# Refining a minibinder against an FMN reductase family protein

The target was an NADPH-dependent FMN reductase family protein from the Terrabacteria group: MSKLNIGIILGSTRDGRVSPQVGEWVKKIADARGDANYEIVDIADYKLPLLGEADASEQAAKWNEKLNSLDGFVFIVQEYNHSITGALKNALDYAREAWNNKAAGIVSYGSVGGARAAEHLRGILGELSVADVRVHVALSLFTDFENYSVFKPADLHLTNLNGMLDQVLAWSGALKTLR

The starting design was a 75-residue helical minibinder: QHITPEHLAEIRRETREILAVEEPDPQAQRLKQAVRERFAALEAVPEGGEIFTERALATVRALVALSAQLVYLRH

Folding the sequences together gives this model.
């Protein structure tokens, strides 16, 4: 049976963002498991204008094609003002069916773990028919980064990260039988 | 890890906000107490220095744990 394809979606696009460091850490740990194909999916690469403000047919097609190639997701989510970034919300809104019948895990970060952004994302994923797994990785800018900019995660996060990935693979594999 | 006055204000704001959330769950109440104790210990030392930094980070860890429990109870 072929391995599942899991997209590690970077949920911020600003200069100086730390989401690539978090995404690379997730990919490093995930790759060592040898159980799925893990790919960084950086929404910044897709150049999605705000939905409705420009003709984005080519960008939307590339975004949907990428999402259609994936069996499940890990969202790397920065908390902005109690919620997810505007960039991530925009990327979520640029697809519909490409999200359906897949599982997702959430890795959030913020001053005190990004829990509010994670909760808002779970509501959105429900609308998109994505099965969000309960195990959650919450990272703090104070305790998991040096100088708030260099990612240095505490080892205690490895248990939740691996537990989250176990659930994402199990649920995405089950949901793939519906597709 | 350097904790500025702005960072302390943020930790104080987060502490006040999360402690105001009503939640009767016994584990959430124990985590609230841990947050109260660590924040009180943080406010009891002068800003700056190693002890202040250690206590600020301990407070943040307690805040993350309580936040995660509140999310768990609502999911």
């Amino acid at each position: 049976m072929s391995k599942l394809n899991i997209g590690i979606i970077l949920g911020s696009t600003r200069d100086g963002r730390v989401s690539p460091q978090v995404g690379e850490w997730v990919k490093k740990i995930a790759d060592a498991r040898g159980d799925a194909n893990y790919e960084i999916v950086d929404i910044a690469d897709y150049k999605l204008p705000l939905l409705g403000e420009a003709d984005a047919s080519e960008q939307a097609a590339k975004w949907n094609e990428k999402l259609n190639s994936l069996d499940g997701f890990v969202f790397i989510v920065q908390e902005y003002n109690h919620s997810i970034t505007g960039a991530l919300k925009n990327a979520l809104d640029y697809a519909r069916e490409a999200w359906n019948n897949k599982a997702a895990g959430i890795v959030s970060y913020g001053s005190v773990g990004g829990a509010r952004a994670a909760e808002h994302l779970r509501g959105i994923l429900g609308e998109l028919s994505v099965a969000d797994v309960r195990v959650h990785v919450a990272l703090s800018l104070f305790t998991d980064f040096e100088n708030y900019s260099v990612f240095k995660p505490a080892d205690l996060h490895l248990t939740n990260l691996n537990g989250m990935l176990d659930q994402v693979l199990a649920w995405s594999g089950a949901l793939k039988t519906l597709r | 890890q350097h904790i500025t006055p702005e960072h302390l204000a943020e930790i104080r704001r987060e502490t006040r906000e999360i402690l105001a959330v009503e939640e009767p769950d016994p584990q959430a109440q124990r985590l609230k107490q841990a947050v109260r104790e660590r924040f009180a210990a943080l406010e009891a030392v002068p800003e700056g220095g190693e002890i202040f930094t250690e206590r600020a980070l301990a407070t943040v860890r307690a805040l993350v744990a309580l936040s995660a429990q509140l999310v768990y109870l609502r999911h």

The site ran from the target loop bearing Phe142, Thr143 and Tyr148, past Val112 and the helix bearing Ala115, Arg116, Glu119 and Arg122, to Asp132 and Arg134. Each mutant was made from the best design so far and compared with it. All structures and outcomes described here were computed, and none was measured.

## 1. Q1M + Y72F

Binder Gln1 hydrogen-bonded to the backbone of target Phe142, Phe145 and Asn147 and lay against Tyr148. Binder Tyr72 held target Arg134 through packing and a backbone hydrogen bond. The mutant's predicted affinity sank far below that of the starting design. No reliable complex emerged. Methionine cannot reproduce the amide's hydrogen bonds, a plausible cost, but neither replacement was tested alone.

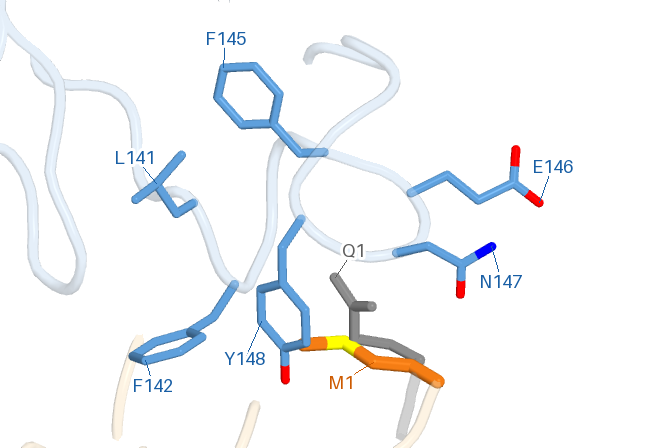
Q1M beside target Phe142, Phe145, Asn147 and Tyr148, with the old side chain gray, the new one orange and target residues blue. Throughout, dashed lines are the polar contacts of just the one model drawn; the description keeps to bonds found in a majority of the models.

## 2. I3F + E14F + H75T

Binder Ile3 touched target Phe142, Glu14 lay against target Val112 and formed a salt bridge with Arg116, and His75 rested on target Arg122 and Arg134. With these replacements, binding was expected to weaken greatly. The binder could not be placed with confidence. Removing the salt bridge may have contributed, although three contact points changed at once.

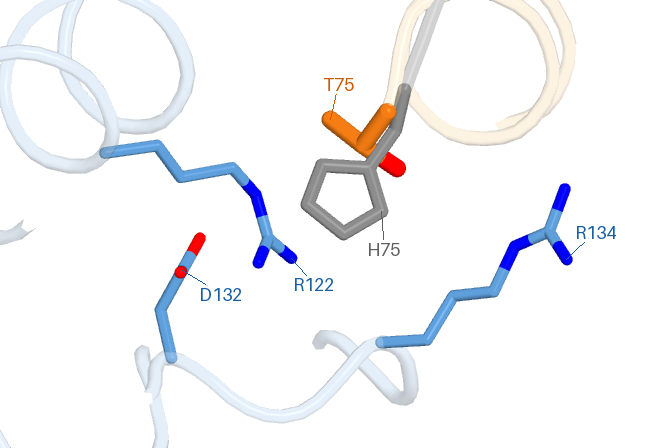
H75T with target Arg122, Asp132 and Arg134.

## 3. T53V

Thr53, in binder helix 3, made no lasting contact with the target. The binder bearing T53V was predicted to engage the target more tightly, and it became the best design so far. Valine made no lasting contact either, but binder Ser67 gained a hydrogen bond to the backbone of target Val112. Exchanging a hydroxyl for a methyl group may have steadied the helix, an indirect benefit.

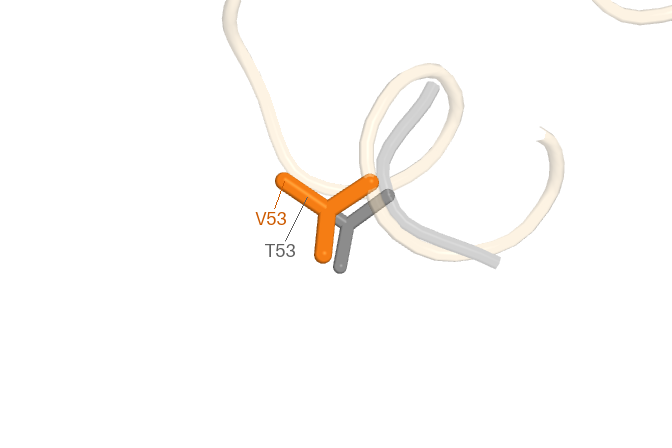
T53V, with no target residue near enough to draw.

## 4. L57N + Y72F

Binder Leu57 packed against target Phe142 and Thr143, while Tyr72 lay on target Arg134. The pair gave a much looser predicted binder than the best design so far. Its position on the target was uncertain. A short amide probably suited the nonpolar patch poorly, but Y72F had also been present in mutant 1 and could have shared the blame.

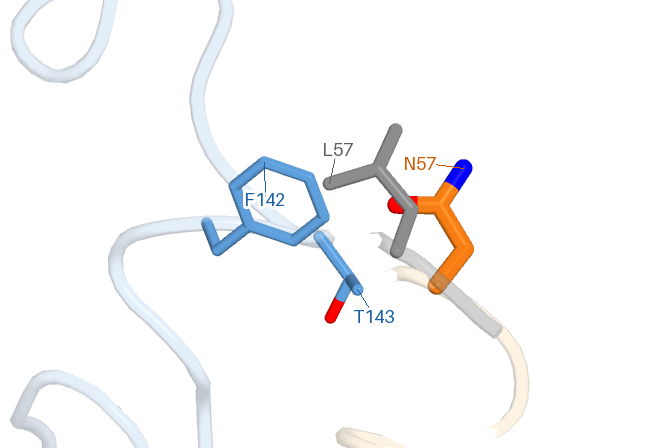
L57N with target Phe142 and Thr143.

## 5. L57Q + V71I

Binder Leu57 again lost its place against target Phe142 and Thr143, this time along with Val71, which touched target Ala115 and Glu119. Predicted affinity fell steeply, and no dependable binding arrangement was found. Polarity at position 57, extra bulk at position 71, or both could have been responsible.

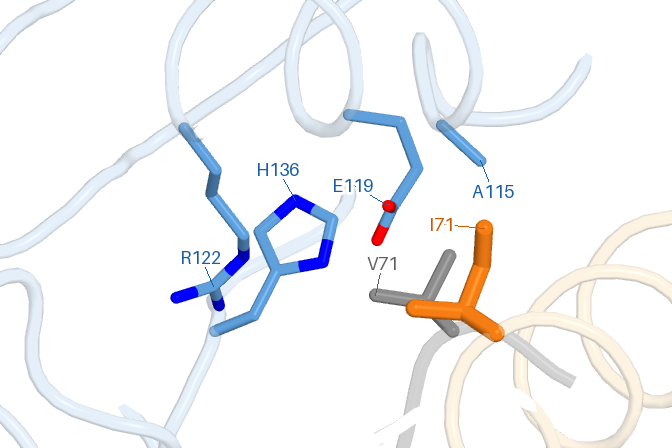
V71I with target Ala115, Glu119, Arg122 and His136.

## 6. V64I

Binder Val64 sat against target Val112. When V64I was applied, modelled binding weakened sharply. Isoleucine still touched Val112, and binder His75 gained a hydrogen bond to target Glu119. However, binder Leu57 lost target Thr143, Val71 lost target Ala115, and Ser67 lost its bond to the Val112 backbone. Losses spread along helix 3 suggested that one extra carbon had shifted the helix out of a snug fit.

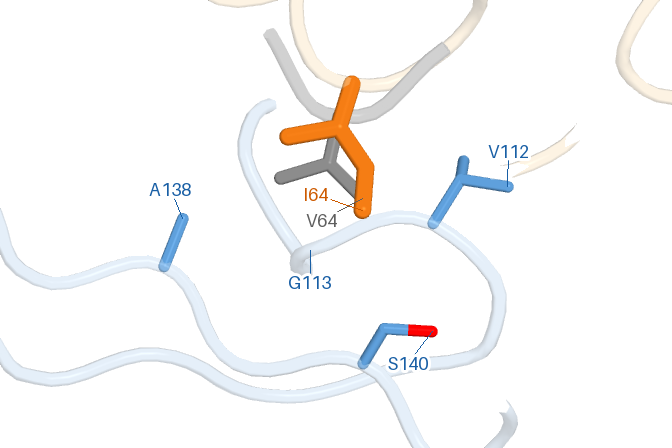
V64I with target Val112, Gly113, Ala138 and Ser140.

## 7. H2K + A56F + Q69R

Binder His2 hydrogen-bonded through its backbone to target Tyr148, whereas Ala56 and Gln69 had no persistent target contacts. This mutant was predicted to hold the target more tightly, and all three replacements were carried forward.

Lys2 kept the backbone bond, Arg69 stayed clear of the target, and Phe56 packed against target Phe142. Binder Glu10 stopped packing against target Ser111, and Glu17 lost its salt bridge with target Arg116. The new aromatic contact was an attractive explanation for the gain, but no mutant isolated it.

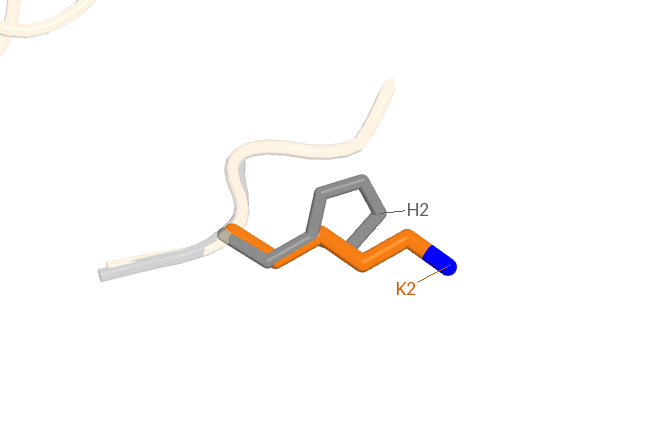
H2K, with no target residue near enough to draw.

## 8. Q1Y + K2F

Binder Gln1 made three hydrogen bonds to the target loop's backbone, and the Lys2 backbone bonded to target Tyr148. The result was a far looser binder in the prediction. Phe2 preserved the backbone bond. Tyr1 packed against target Phe142 and Tyr148 and bonded to the backbone of Leu141 and Phe142, but no longer to Phe145 or Asn147. Binder His75 also lost hydrogen bonds to target Arg122 and Asp132. Added aromatic surface apparently did not compensate for the lost polar contacts.

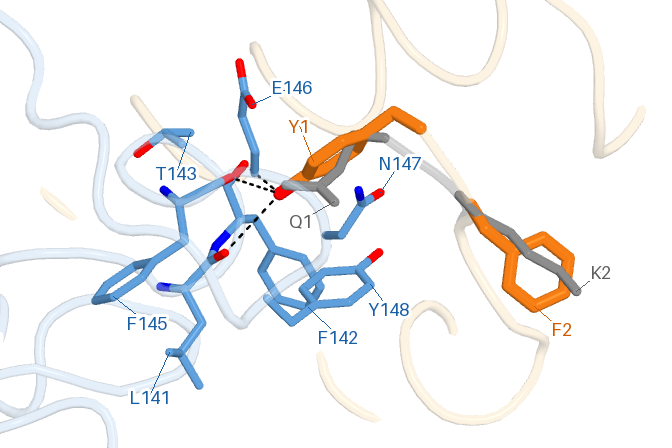
Q1Y + K2F with target residues including Leu141, Phe142, Phe145, Asn147 and Tyr148.

## 9. L73M

Binder Leu73 only grazed target Arg134. The mutant's computed affinity dropped below that of the best design so far. Methionine made equally little contact, but binder His75 lost a hydrogen bond to target Asp132. The more flexible side chain may have unsettled the end of the helix.

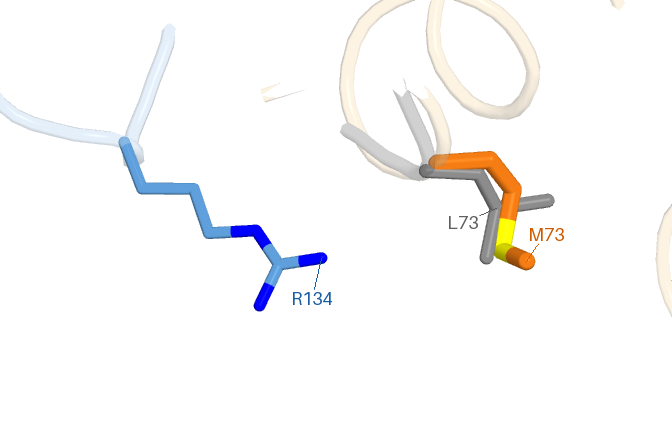
L73M with target Arg134.

## 10. L63A + Y72V + L73H

Binder Leu63 packed against target Val112, Tyr72 held target Arg134, and Leu73 brushed the same arginine. With all three replaced, binding was expected to weaken severely. No credible complex was obtained. Alanine and valine both offered less packing surface than the residues they replaced, although the separate costs remained unknown.

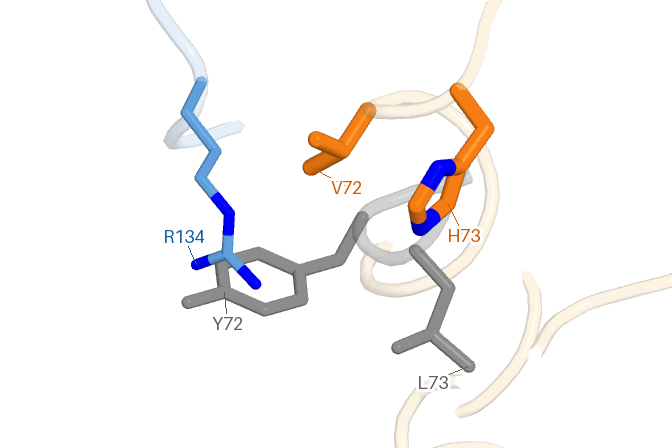
Y72V + L73H with target Arg134.

## 11. A28V + A68S

Neither Ala28, in binder helix 2, nor Ala68, in helix 3, made sustained contact with the target. The mutant engaged the target more tightly in the model and became the best design so far. Val28 remained outside the interface, Ser68 lightly touched target Ala138, and binder His75 lost its hydrogen bond to target Arg122. These contacts did not explain the improvement.

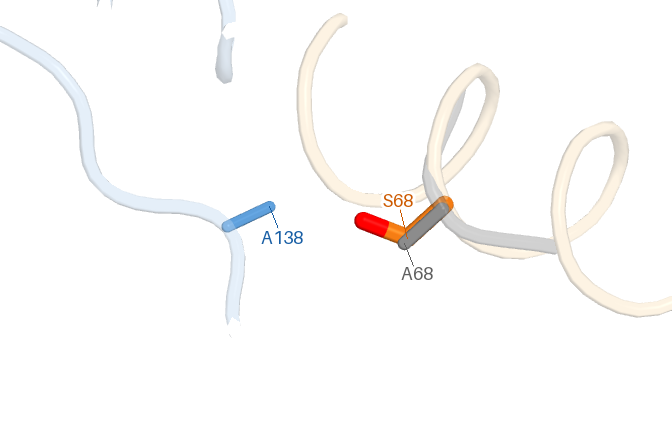
A68S with target Ala138.

## 12. Q1M + V53E + T59L

Binder Gln1 was hydrogen-bonded to the target loop, while Val53 and Thr59 had no regular target partners. This combination yielded a much looser predicted binder. Met1 packed against target Phe142 and Tyr148 but made none of glutamine's hydrogen bonds, and the other two positions stayed away from the target. The missing bonds offered one explanation, and giving up the beneficial Val53 offered another.

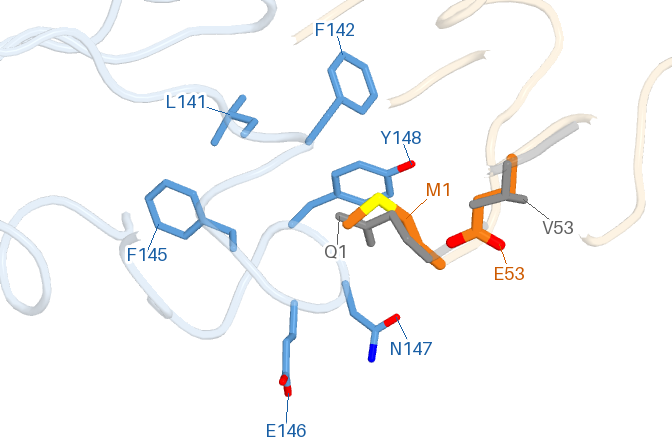
Q1M + V53E with target residues including Phe142, Phe145, Asn147 and Tyr148.

## 13. V71D

Binder Val71 nestled against target Ala115, Glu119 and His136. The mutant's predicted affinity sank far below that of the best design so far. Asp71 formed a salt bridge with target Arg122 but lay close to the like charge of Glu119. Binder Ser67 and His75 lost hydrogen bonds to target Val112 and Asp132, respectively. Repulsion and lost packing probably outweighed the new ion pair.

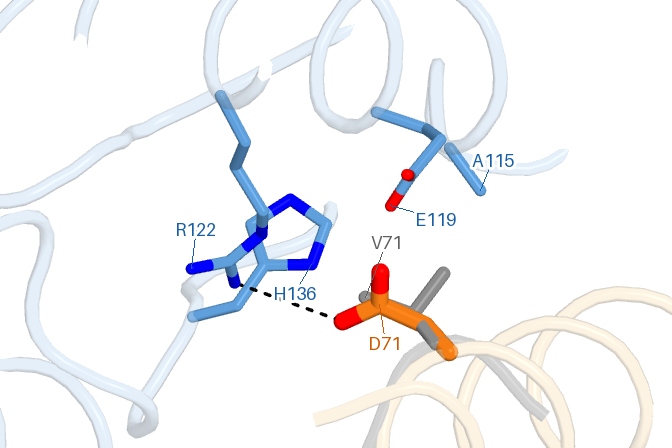
V71D with target Ala115, Glu119, Arg122 and His136.

## 14. E10I + V64M + R74L

Binder Glu10 hydrogen-bonded to target Ser111, Val64 packed against target Val112, and Arg74 had marginal contact with target Glu119. On their replacement, binding was expected to weaken drastically. The prediction settled on no trustworthy arrangement. Crowding at position 64 would agree with mutant 6, but isoleucine at position 10 also removed a hydrogen-bonding group.

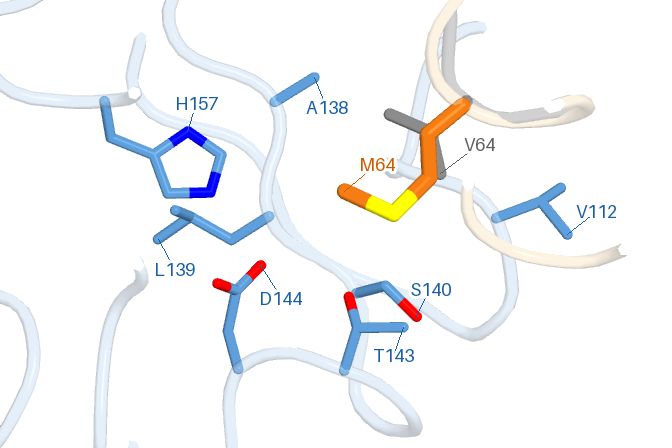
V64M, laid onto the earlier design's pose, with target residues including Val112, Ala138, Ser140 and Thr143.

## 15. L57G + H75K

Binder Leu57 covered target Phe142 and Thr143. His75 packed against target Arg122, Val133 and Arg134 and hydrogen-bonded to both the backbone and side chain of Asp132. The mutant was predicted to grip the target less tightly. Gly57 retained only a faint contact with Thr143. Lys75 kept the backbone bond and made a salt bridge with Asp132, but brought positive charge close to Arg122. Either lost packing or repulsion could have accounted for the decline.

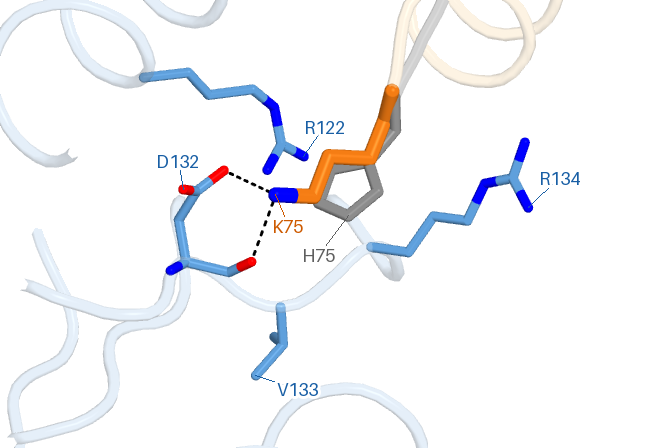
H75K with target Arg122, Asp132, Val133 and Arg134.

## 16. I11V + E14K + L63K

Binder Ile11 touched target Phe142, and both Glu14 and Leu63 touched target Val112. Glu14 also paired with target Arg116, despite lying near the negative Glu79. These replacements produced a far looser predicted binder, with no well-defined place on the target. Lys14 would have faced a positive arginine and Lys63 a nonpolar valine, two likely mismatches whose effects could not be separated.

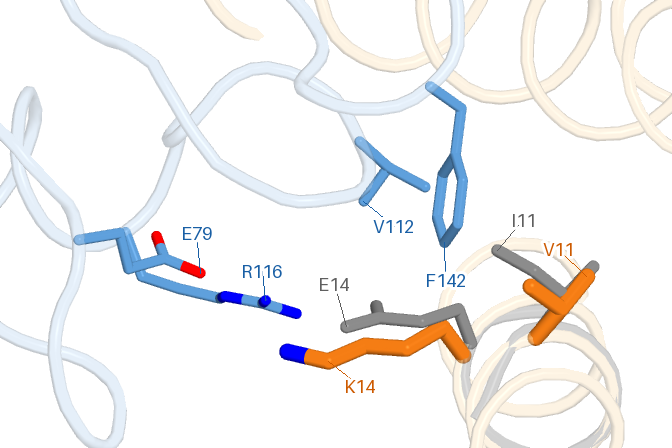
E14K + I11V, laid onto the earlier design's pose, with target Glu79, Val112, Arg116 and Phe142.

## 17. R61V

Binder Arg61 lay against target Thr143. Computed affinity fell below that of the best design so far. Valine scarcely reached Thr143, and the fall came even though binder His75 regained its hydrogen bond to target Arg122. Arginine's long side chain had probably supplied useful packing.

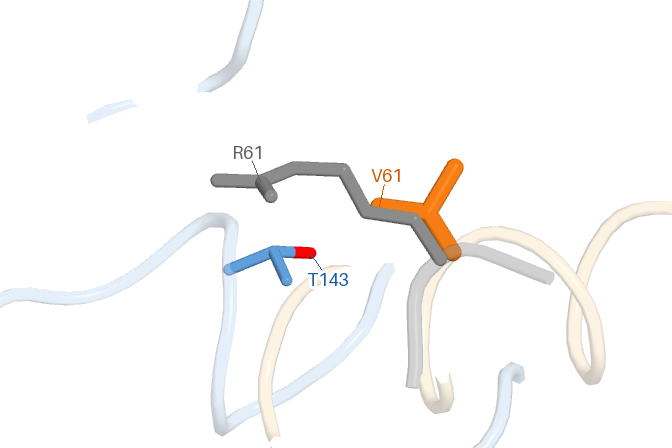
R61V with target Thr143.

## 18. Q1V + V71R

Binder Gln1 bonded to the target loop's backbone, and Val71 packed against target Ala115, Glu119 and His136. With both replaced, modelled binding weakened greatly. Val1 merely skimmed target Asn147 and Tyr148. Arg71 gained a salt bridge with Glu119 and a hydrogen bond to the Ala115 backbone, yet binder Ser67 and His75 lost bonds to target Val112 and Asp132. The same losses had followed V71D, suggesting that position 71 helped seat the helix, although Q1V confounded the comparison.

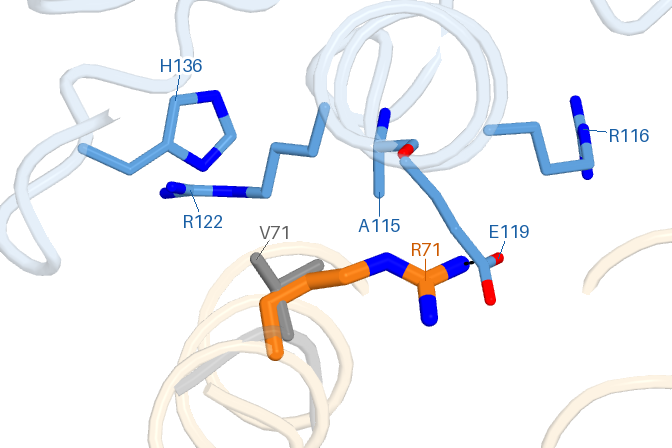
V71R with target Ala115, Arg116, Glu119, Arg122 and His136.

## The best design

Mutant 11 was the best overall, carrying H2K + A28V + T53V + A56F + A68S + Q69R: QKITPEHLAEIRRETREILAVEEPDPQVQRLKQAVRERFAALEAVPEGGEIFVERFLATVRALVALSSRLVYLRH

Its interface was modelled with confidence, and its predicted binding was far better than that of the starting design.

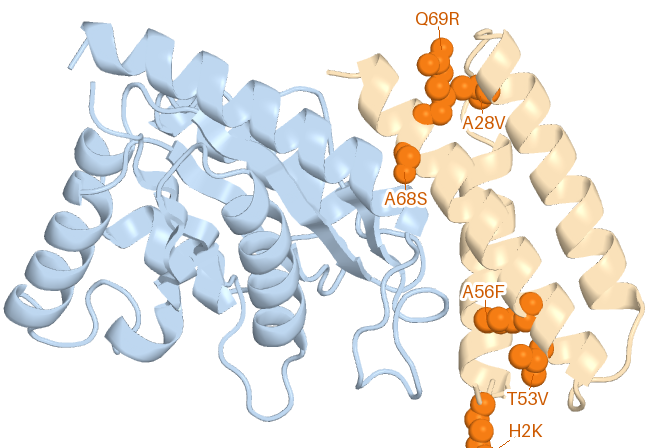
The final complex, with the target pale blue, the binder pale orange and side chains that differ from the start shown as orange spheres.

## What this target wants from a binder

The predictions favored a largely nonpolar cradle for target Phe142, built from binder Ile3, His7, Ile11, Phe56, Leu57 and Val60, with Arg61 reaching the adjacent Thr143. Around target Val112, they favored Leu63, a compact Val64 and the hydrogen bond from Ser67. Further along the helix, small, uncharged Val71 suited target Ala115, Glu119 and His136.

Polar contacts completed the favored interface: binder Gln1 to the target loop's backbone, Glu10 to target Ser111, Glu14 to Arg116, and Tyr72 and His75 to the region of Asp132 and Arg134. Support for these came mostly from combined replacements and was therefore less certain.

The clearest changes to avoid were extra bulk at binder position 64 and negative charge at 71. Nonpolar or aromatic residues at position 1 and polar residues at 57 also accompanied large predicted losses, and a new salt bridge was no assurance of a gain. The predictions favored keeping the established contact side chains and refining positions that had offered the target little side-chain contact.